Replacements in a minibinder against YwnH

The target was YwnH, a putative phosphinothricin acetyltransferase from Bacillaceae.

Target sequence: MVDMVMASVQVREMHRSDWERVRDIYKMGIEGGIATFETKAPDWEEWNKSKLTYGRLVAEIKGNVAGWVAITPYSSRQVYKGVVELGIYVDLDFQGNGIGSALIESILKICQKEGVWTIQAGVFPENIASLALHQKFGFNVVGRREKIAQLHGEWKDVLLLEKKI

Starting binder sequence: ESAMELRARLFRRLPEIFAELYRALESGKSVKKTFKELKEAVKEFAKAGFPKKFKEAFEEIKKKPKLTEEDLFKFAMVHAEYL

The predicted pose of the binder on its target:
């Protein structure tokens, strides 16, 4: 059962001191080429400004930060205050240990407490693993945005996923 | 090496294989090379003692005359149990 043992994952609030690890994990996602339109990891000021101040979580496994989740507002218009977009990243060296699931479970609880009623995610169609993970937690594909933007000069489609809470 | 490192190495490759299979299906290109890669990954999981669900899911796909996006997603749902 050694191969089946999943180490205990603990999710907690992100602190400023986690930023360097969070950024390194973000860089892995960017370099993988199927997770984001970002081509360069932001600095702290850029990242901090763009993310809601609640729902910033990190996952630890054996004292190592190995994944993170954060949310952004859908719109500045007040009528959409309960609509957010999820970003989730897991360190490639910690795959297969339930980190993504632990992060999603935790962010769903936080969002519910904060009055969020819709969580969105954008997933590249070829990112089948991420699509499956999100659908495991009740996200539904509500549309495909064809050729919505370019990544390294190539037009990309994005699946729009939503979960009502 | 460690159980955690082995798990990460085995699970790290599957999303790339899924993306390659998806792209081949969408473009009408051959899936033969990448499907062989998936077969080898499933064998590696089995040798390492990971759940026979991967082998069962792969055998179900092999029975079909050709791989579909639906088949790929069903396999990915098995993979997602461990994400």
């Amino acid at each position: 059962m050694v191969d089946m043992v999943m180490a205990s994952v603990q999710v907690r609030e992100m602190h400023r001191s986690d930023w360097e690890r969070v950024r390194d994990i973000y860089k892995m996602g960017i370099e993988g080429g199927i997770a984001t339109f970002e081509t360069k990891a932001p600095d702290w000021e850029e990242w901090n400004k763009s993310k809601l101040t609640y729902g910033r979580l990190v996952a630890e496994i054996k004292g190592n930060v190995a994944g993170w989740v954060a949310i952004t507002p859908y719109s500045s218009r007040q009528v959409y205050k309960g609509v957010v977009e999820l970003g989730i990243y897991v360190d490639l060296d910690f795959q297969g240990n339930g980190i993504g699931s632990a992060l999603i479970e935790s962010i769903l609880k936080i969002c519910q407490k904060e009055g969020v009623w819709t969580i969105q995610a954008g997933v590249f169609p070829e990112n089948i693993a991420s699509l499956a993970l999100h659908q495991k937690f009740g996200f539904n594909v509500v549309g495909r945005r064809e050729k919505i933007a370019q990544l390294h000069g190539e037009w990309k489609d994005v699946l729009l996923l939503e979960k009502k809470i | 090496e460690s159980a955690m490192e082995l798990r990460a190495r085995l699970f790290r490759r599957l999303p790339e294989i899924f993306a390659e299979l998806y792209r081949a299906l969408e473009s009408g290109k051959s899936v033969k090379k990448t499907f062989k890669e998936l077969k080898e990954a499933v064998k590696e999981f089995a040798k390492a003692g990971f759940p026979k669900k991967f082998k069962e899911a792969f055998e179900e796909i092999k029975k079909k005359p050709k791989l579909t996006e639906e088949d790929l997603f069903k396999f990915a749902m098995v993979h997602a149990e461990y994400l």

Every structure and binding outcome here is a prediction drawn from a modeled interface, and none was measured.

Design 1. Arg7→Lys, in the binder's first helix, left predicted affinity about the same. Arginine had lain against the target's Gly96 and Asn97, hydrogen bonding to the latter. Lysine kept that bond and the Gly96 contact, and reached the target's Met4 and Val5 backbone. One long hydrogen-bond donor apparently substituted for another, and the starting binder remained the parent sequence.

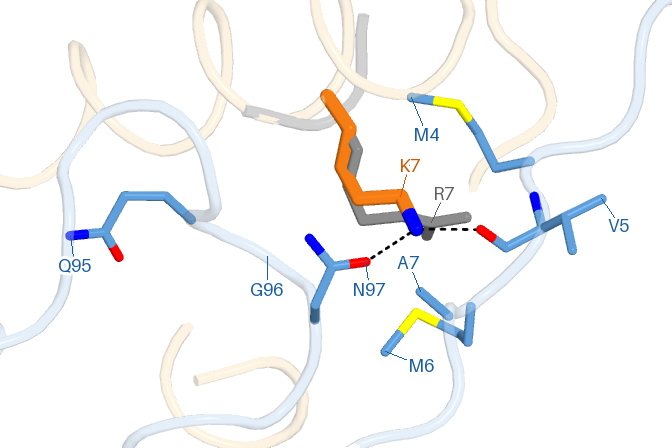
Arg7→Lys near target Val5, Gly96 and Asn97, with the old side chain gray, the new one orange and target residues blue. Throughout, dashed lines are the polar contacts of just the one model drawn; some don't hold up in repeat predictions, and the text doesn't count them.

Design 2. Arg12→Phe + Ala48→Arg was predicted to bind far worse. Phenylalanine still touched the target's Leu92 but could not replace arginine's salt bridge to Asp93, and binder Tyr82 lost its backbone bond to target Gly98. Position 48, in helix 2, made no steady contact either way. The lost charge pair is the likelier cause, though it was not isolated.

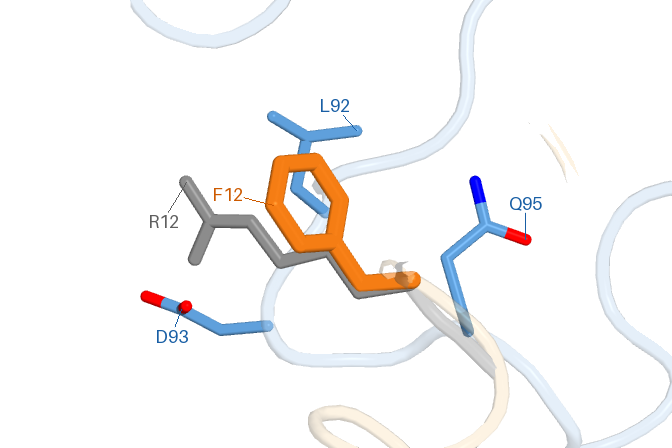
Arg12→Phe beside target Leu92, Asp93 and Gln95.

Design 3. With Lys36→Glu + Met77→Lys, predicted affinity was essentially unchanged. Position 36, in helix 2, had no lasting contact before or after. Met77, in helix 4, had rested on the target's Ala132 and Lys136, whereas lysine only grazed Ala132, suggesting that this packing contributed little.

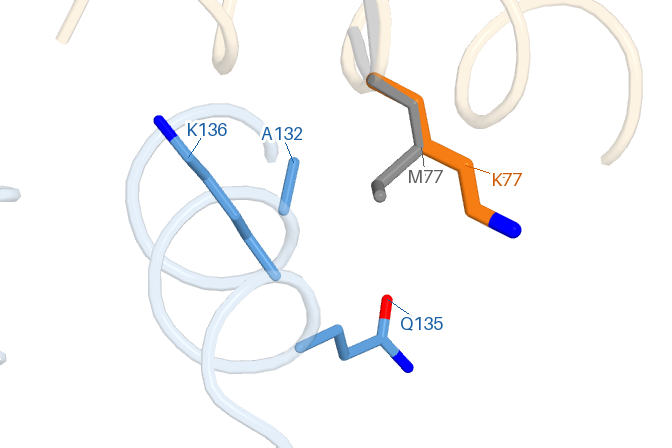
Met77→Lys with target Ala132, Gln135 and Lys136.

Design 4. Glu81→Asp had a neutral predicted effect and was not retained. The helix 4 glutamate had only brushed the target's Lys136, while aspartate formed a salt bridge with it. An exposed ion pair may gain little over leaving both charges in water.

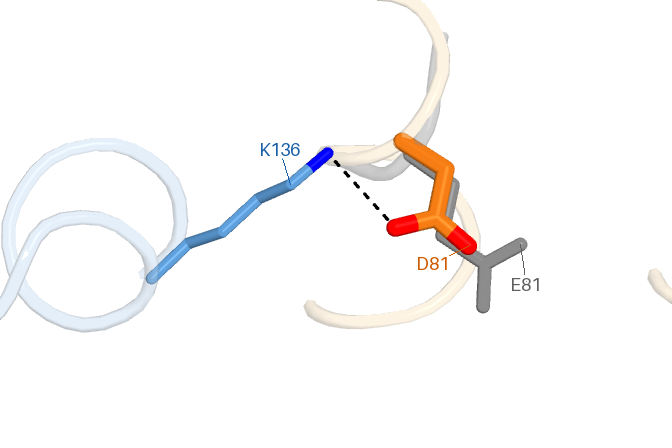
Asp in place of Glu81, next to target Lys136.

Design 5. Leu83→Ile, at the binder's C-terminus, outperformed the parent sequence in silico and took its place. Isoleucine kept the backbone hydrogen bond to the target's Ser101 and the packing on Leu133 but gave up Ala129. Elsewhere, binder Arg12 gained contact with target Gln95. The β-branched side chain may have seated the terminus better, but the contacts offer no clear explanation.

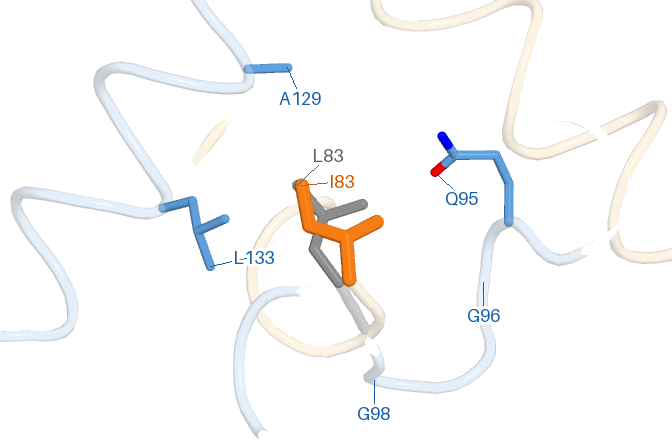
Leu83→Ile among target Gly98, Ala129 and Leu133.

Design 6. Predicted affinity decreased with Arg7→Tyr + Pro51→Arg. In the new parent sequence, Arg7 touched the target's Gly96 and hydrogen bonded to its backbone, while tyrosine lay on the target's Met4 instead. Arg51, in a binder loop, reached target Met1 and Val2, where proline had made no steady contact. Losing the Gly96 bond may have hurt, as may removing a proline that stiffened the loop.

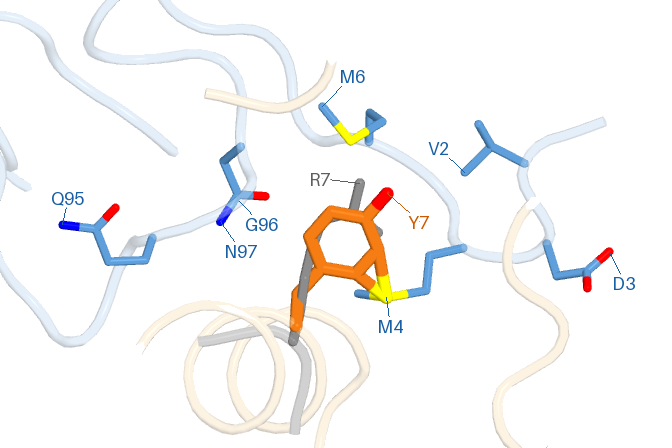
Arg7→Tyr with target Met4, Gly96 and Asn97.

Design 7. Arg23→Tyr + Tyr82→Ile underperformed by a wide margin in silico. Tyr23, in helix 1, kept arginine's packing on the target's Glu126 and added a hydrogen bond. Ile82 touched target Gly96 and held the backbone bond to Gly98 but lost the one to Asn97. Removing a positive charge near Glu126 or disturbing the backbone pairing could have mattered, although the modest contact changes hardly account for so large a drop.

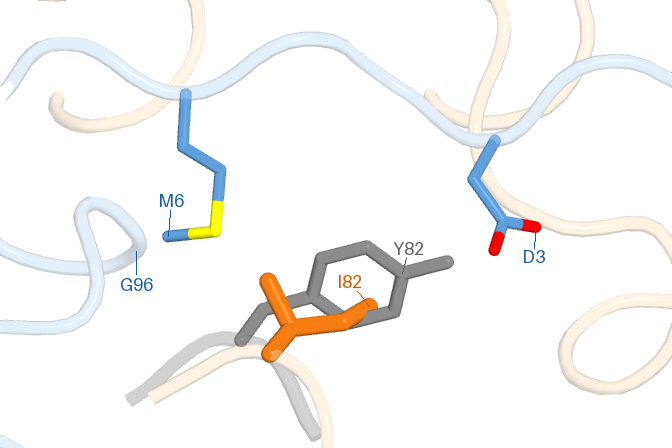
Tyr82→Ile near target Asp3, Met6 and Gly96.

Design 8. For Ala8→Asn + Phe18→Ala, both in helix 1, the predicted effect was strongly negative. Ala8 had sat against the target's Asp93, and asparagine barely met Asp93 and Gln95. Phe18 had covered target Ile128 and Ala129, while alanine reached only Ile128. Binder Met4 and Arg7 also lost packing. Either crowding at position 8 or lost hydrophobic bulk at 18 could have unsettled the helix.

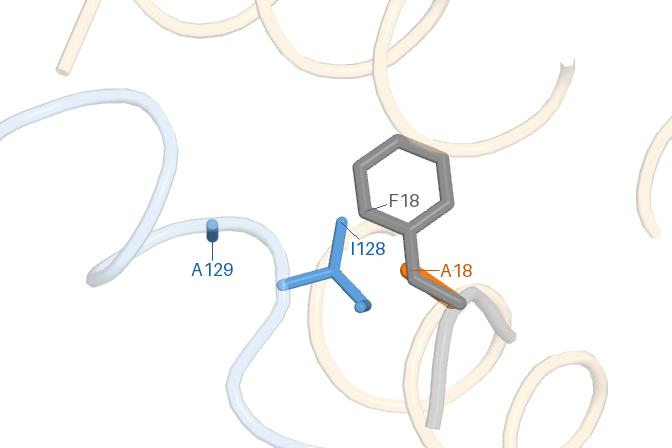
Phe18→Ala opposite target Ile128 and Ala129.

Design 9. Predicted affinity was much lower for Arg12→Leu + Ala80→Ile. The complex could not be modeled reliably, so the new contacts were unknown. Leucine could not have preserved Arg12's salt bridge to the target's Asp93. Ala80, in helix 4, had fitted against target Ala132 with a backbone bond to Lys136, perhaps leaving too little room for isoleucine.

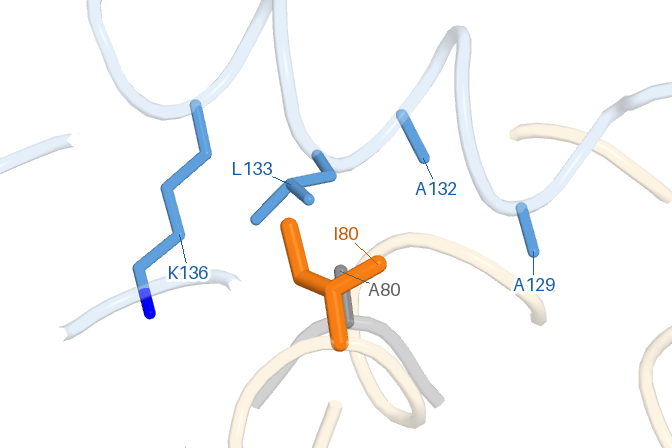
Ala80→Ile with target Ala132, Leu133 and Lys136.

Design 10. Phe50→Trp + Glu81→Asn was predicted to bind worse. The larger ring in the binder's loop touched the target's Met4, where phenylalanine had touched Asp3. Asn81, like glutamate, scarcely met target Lys136, but it no longer offered an opposite charge. These small shifts did not show which replacement was responsible.

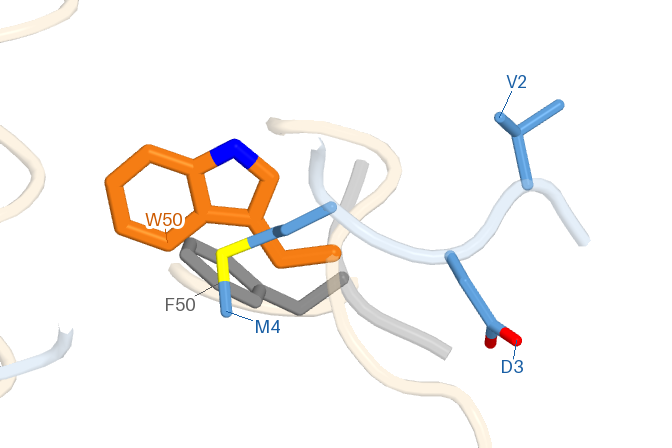
Phe50→Trp beside target Val2, Asp3 and Met4.

Design 11. Arg7→Ala + Phe18→Val lowered predicted affinity sharply. Alanine lost the packing and hydrogen bond at the target's Gly96 and only skimmed Gln95. Valine retained target Ile128 but not Ala129. Together with design 8, this suggested a need for a large side chain at position 18, though neither design changed it alone.

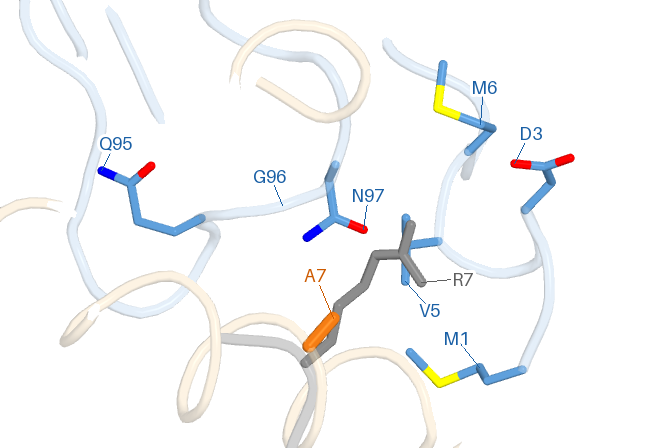
Arg7→Ala facing target Gln95, Gly96 and Asn97.

Design 12. Pro15→Phe performed about as well as the parent sequence in silico and was not carried forward. The helix 1 proline had touched the target's Ala129, and phenylalanine reached both Ala129 and Ile34. Meanwhile binder Phe18 lost Ala129 and binder Ala19 lost Ile34, so the ring seemed simply to take over its neighbors' contacts.

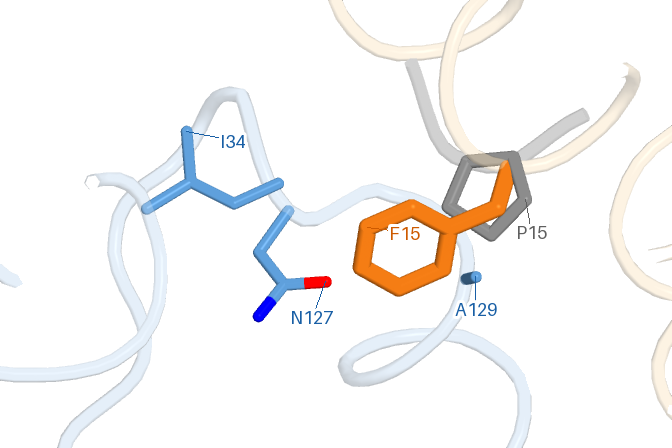
Pro15→Phe with target Ile34, Asn127 and Ala129.

Design 13. The predicted effect of Ala19→Pro was negative. Proline touched the same target residues as alanine, Ile34 and Glu126, but binder Arg23, one turn along, lost its contact with Glu126. Proline lacks the amide hydrogen needed within a helix, and a resulting distortion of helix 1 is a plausible cause.

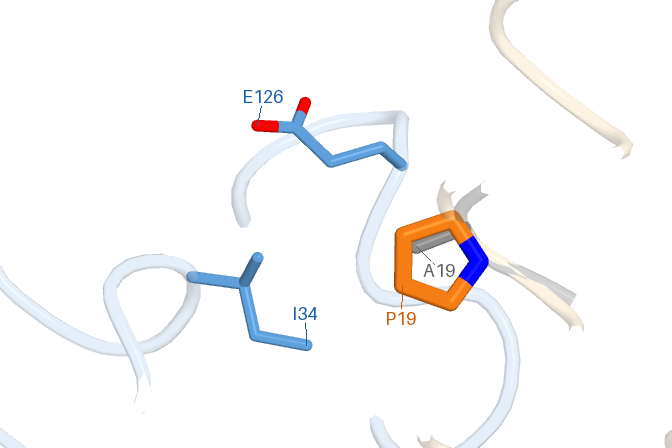
Ala19→Pro against target Ile34 and Glu126.

Design 14. Met4→Ile, early in the binder's first helix, made no appreciable difference to predicted affinity and was not kept. Methionine had contacted the target's Phe94. Isoleucine added Ala7, Ile61, Lys62 and Asn97, with a backbone hydrogen bond to Asn97. The contacts did not explain why this broader footprint brought no gain.

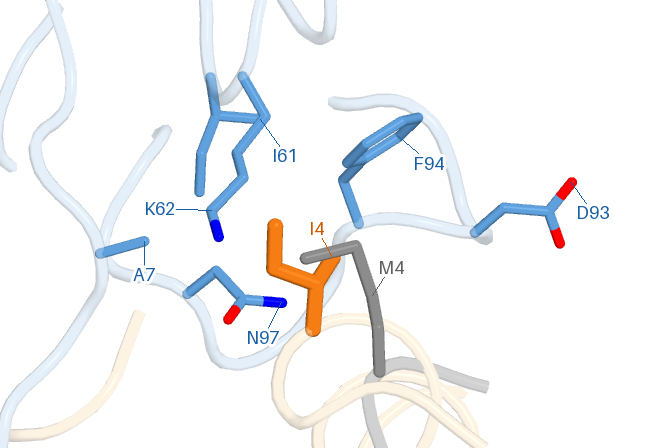
Met4→Ile among target Ala7, Ile61, Lys62, Phe94 and Asn97.

Design 15. Predicted affinity increased with Pro15→Ala + Phe73→Met, which became the parent sequence. Ala15 had less contact with the target's Ala129 than proline did. In helix 4, Phe73 had lain on target Leu131, Ala132 and Gln135, and methionine exchanged the polar Gln135 for hydrophobic Ile128. Binder Arg12 gained a hydrogen bond to the target's Leu92 backbone, while Phe18 lost Ala129 and Ala19 lost Ile34. Flexible methionine may have fitted the target helix better, and alanine may have relaxed helix 1. Proline removal in design 12 had brought no gain, however, and neither replacement could be credited alone.

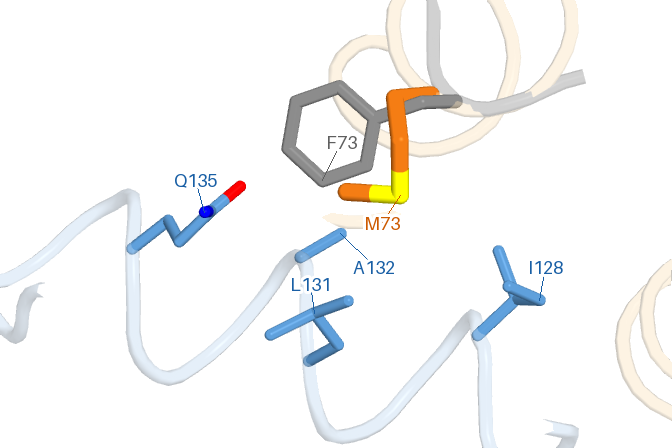
Phe73→Met along target Ile128, Leu131, Ala132 and Gln135.

Design 16. Arg7→Gln left predicted affinity roughly level, so the parent sequence stood. Arginine had touched the target's Met6 and Gly96 and hydrogen bonded to the Asp3 and Gly96 backbones. Glutamine kept its hold on Gly96 and bonded to the Gln95 backbone and to Asn97. As lysine had also been tolerated, hydrogen bonding to this loop appeared to matter more than charge.

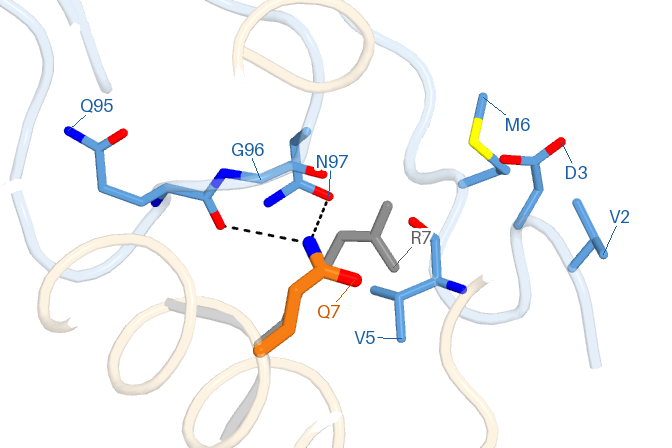
Arg7→Gln with target Asp3, Gln95, Gly96 and Asn97.

The best binder was design 15, which carried Pro15→Ala + Phe73→Met + Leu83→Ile. It had a confidently modeled interface and was predicted to bind better than the starting sequence.

Final binder sequence: ESAMELRARLFRRLAEIFAELYRALESGKSVKKTFKELKEAVKEFAKAGFPKKFKEAFEEIKKKPKLTEEDLMKFAMVHAEYI

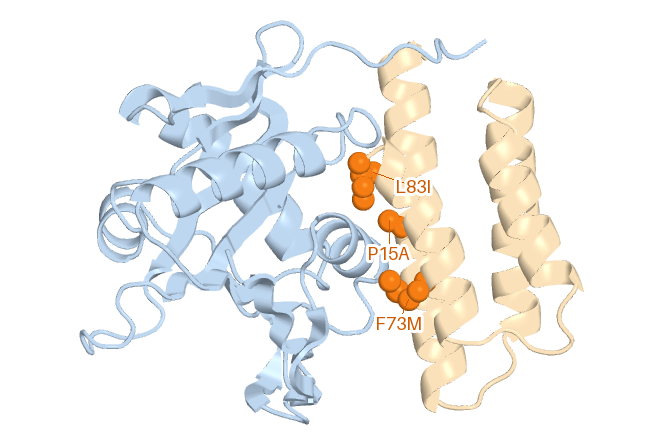
The whole final complex, with the target pale blue, the binder pale orange and side chains that differ from the start as orange spheres.

The predictions favor a binder that holds two parts of YwnH. Along the target's loop from Leu92 to Gly98, they favor a flexible hydrogen-bond donor at binder position 7 (Arg, Lys or Gln), a small residue at 8, and arginine at 12 to pair with Asp93. Binder Phe11 and the backbone of Tyr82 also lie along this loop. On the target's helix from Ile128 to Lys136, they favor hydrophobic side chains: large Phe18, flexible Met73, small Ala80 and branched Ile83. Beside that helix, binder Tyr22 and Glu26 meet target Arg144 and binder Arg23 meets Glu126, although positions 22 and 26, like 11, were never varied.

Binder positions 4, 77 and 81 appear more tolerant, and extra contacts at 4 or 81 brought no predicted gain. The predictions argue against proline at 19 and, more tentatively because the replacements came in pairs, against hydrophobic residues at 12, shrinking 18, enlarging 8 or 80, and giving up position 7's hydrogen bonds to the target loop.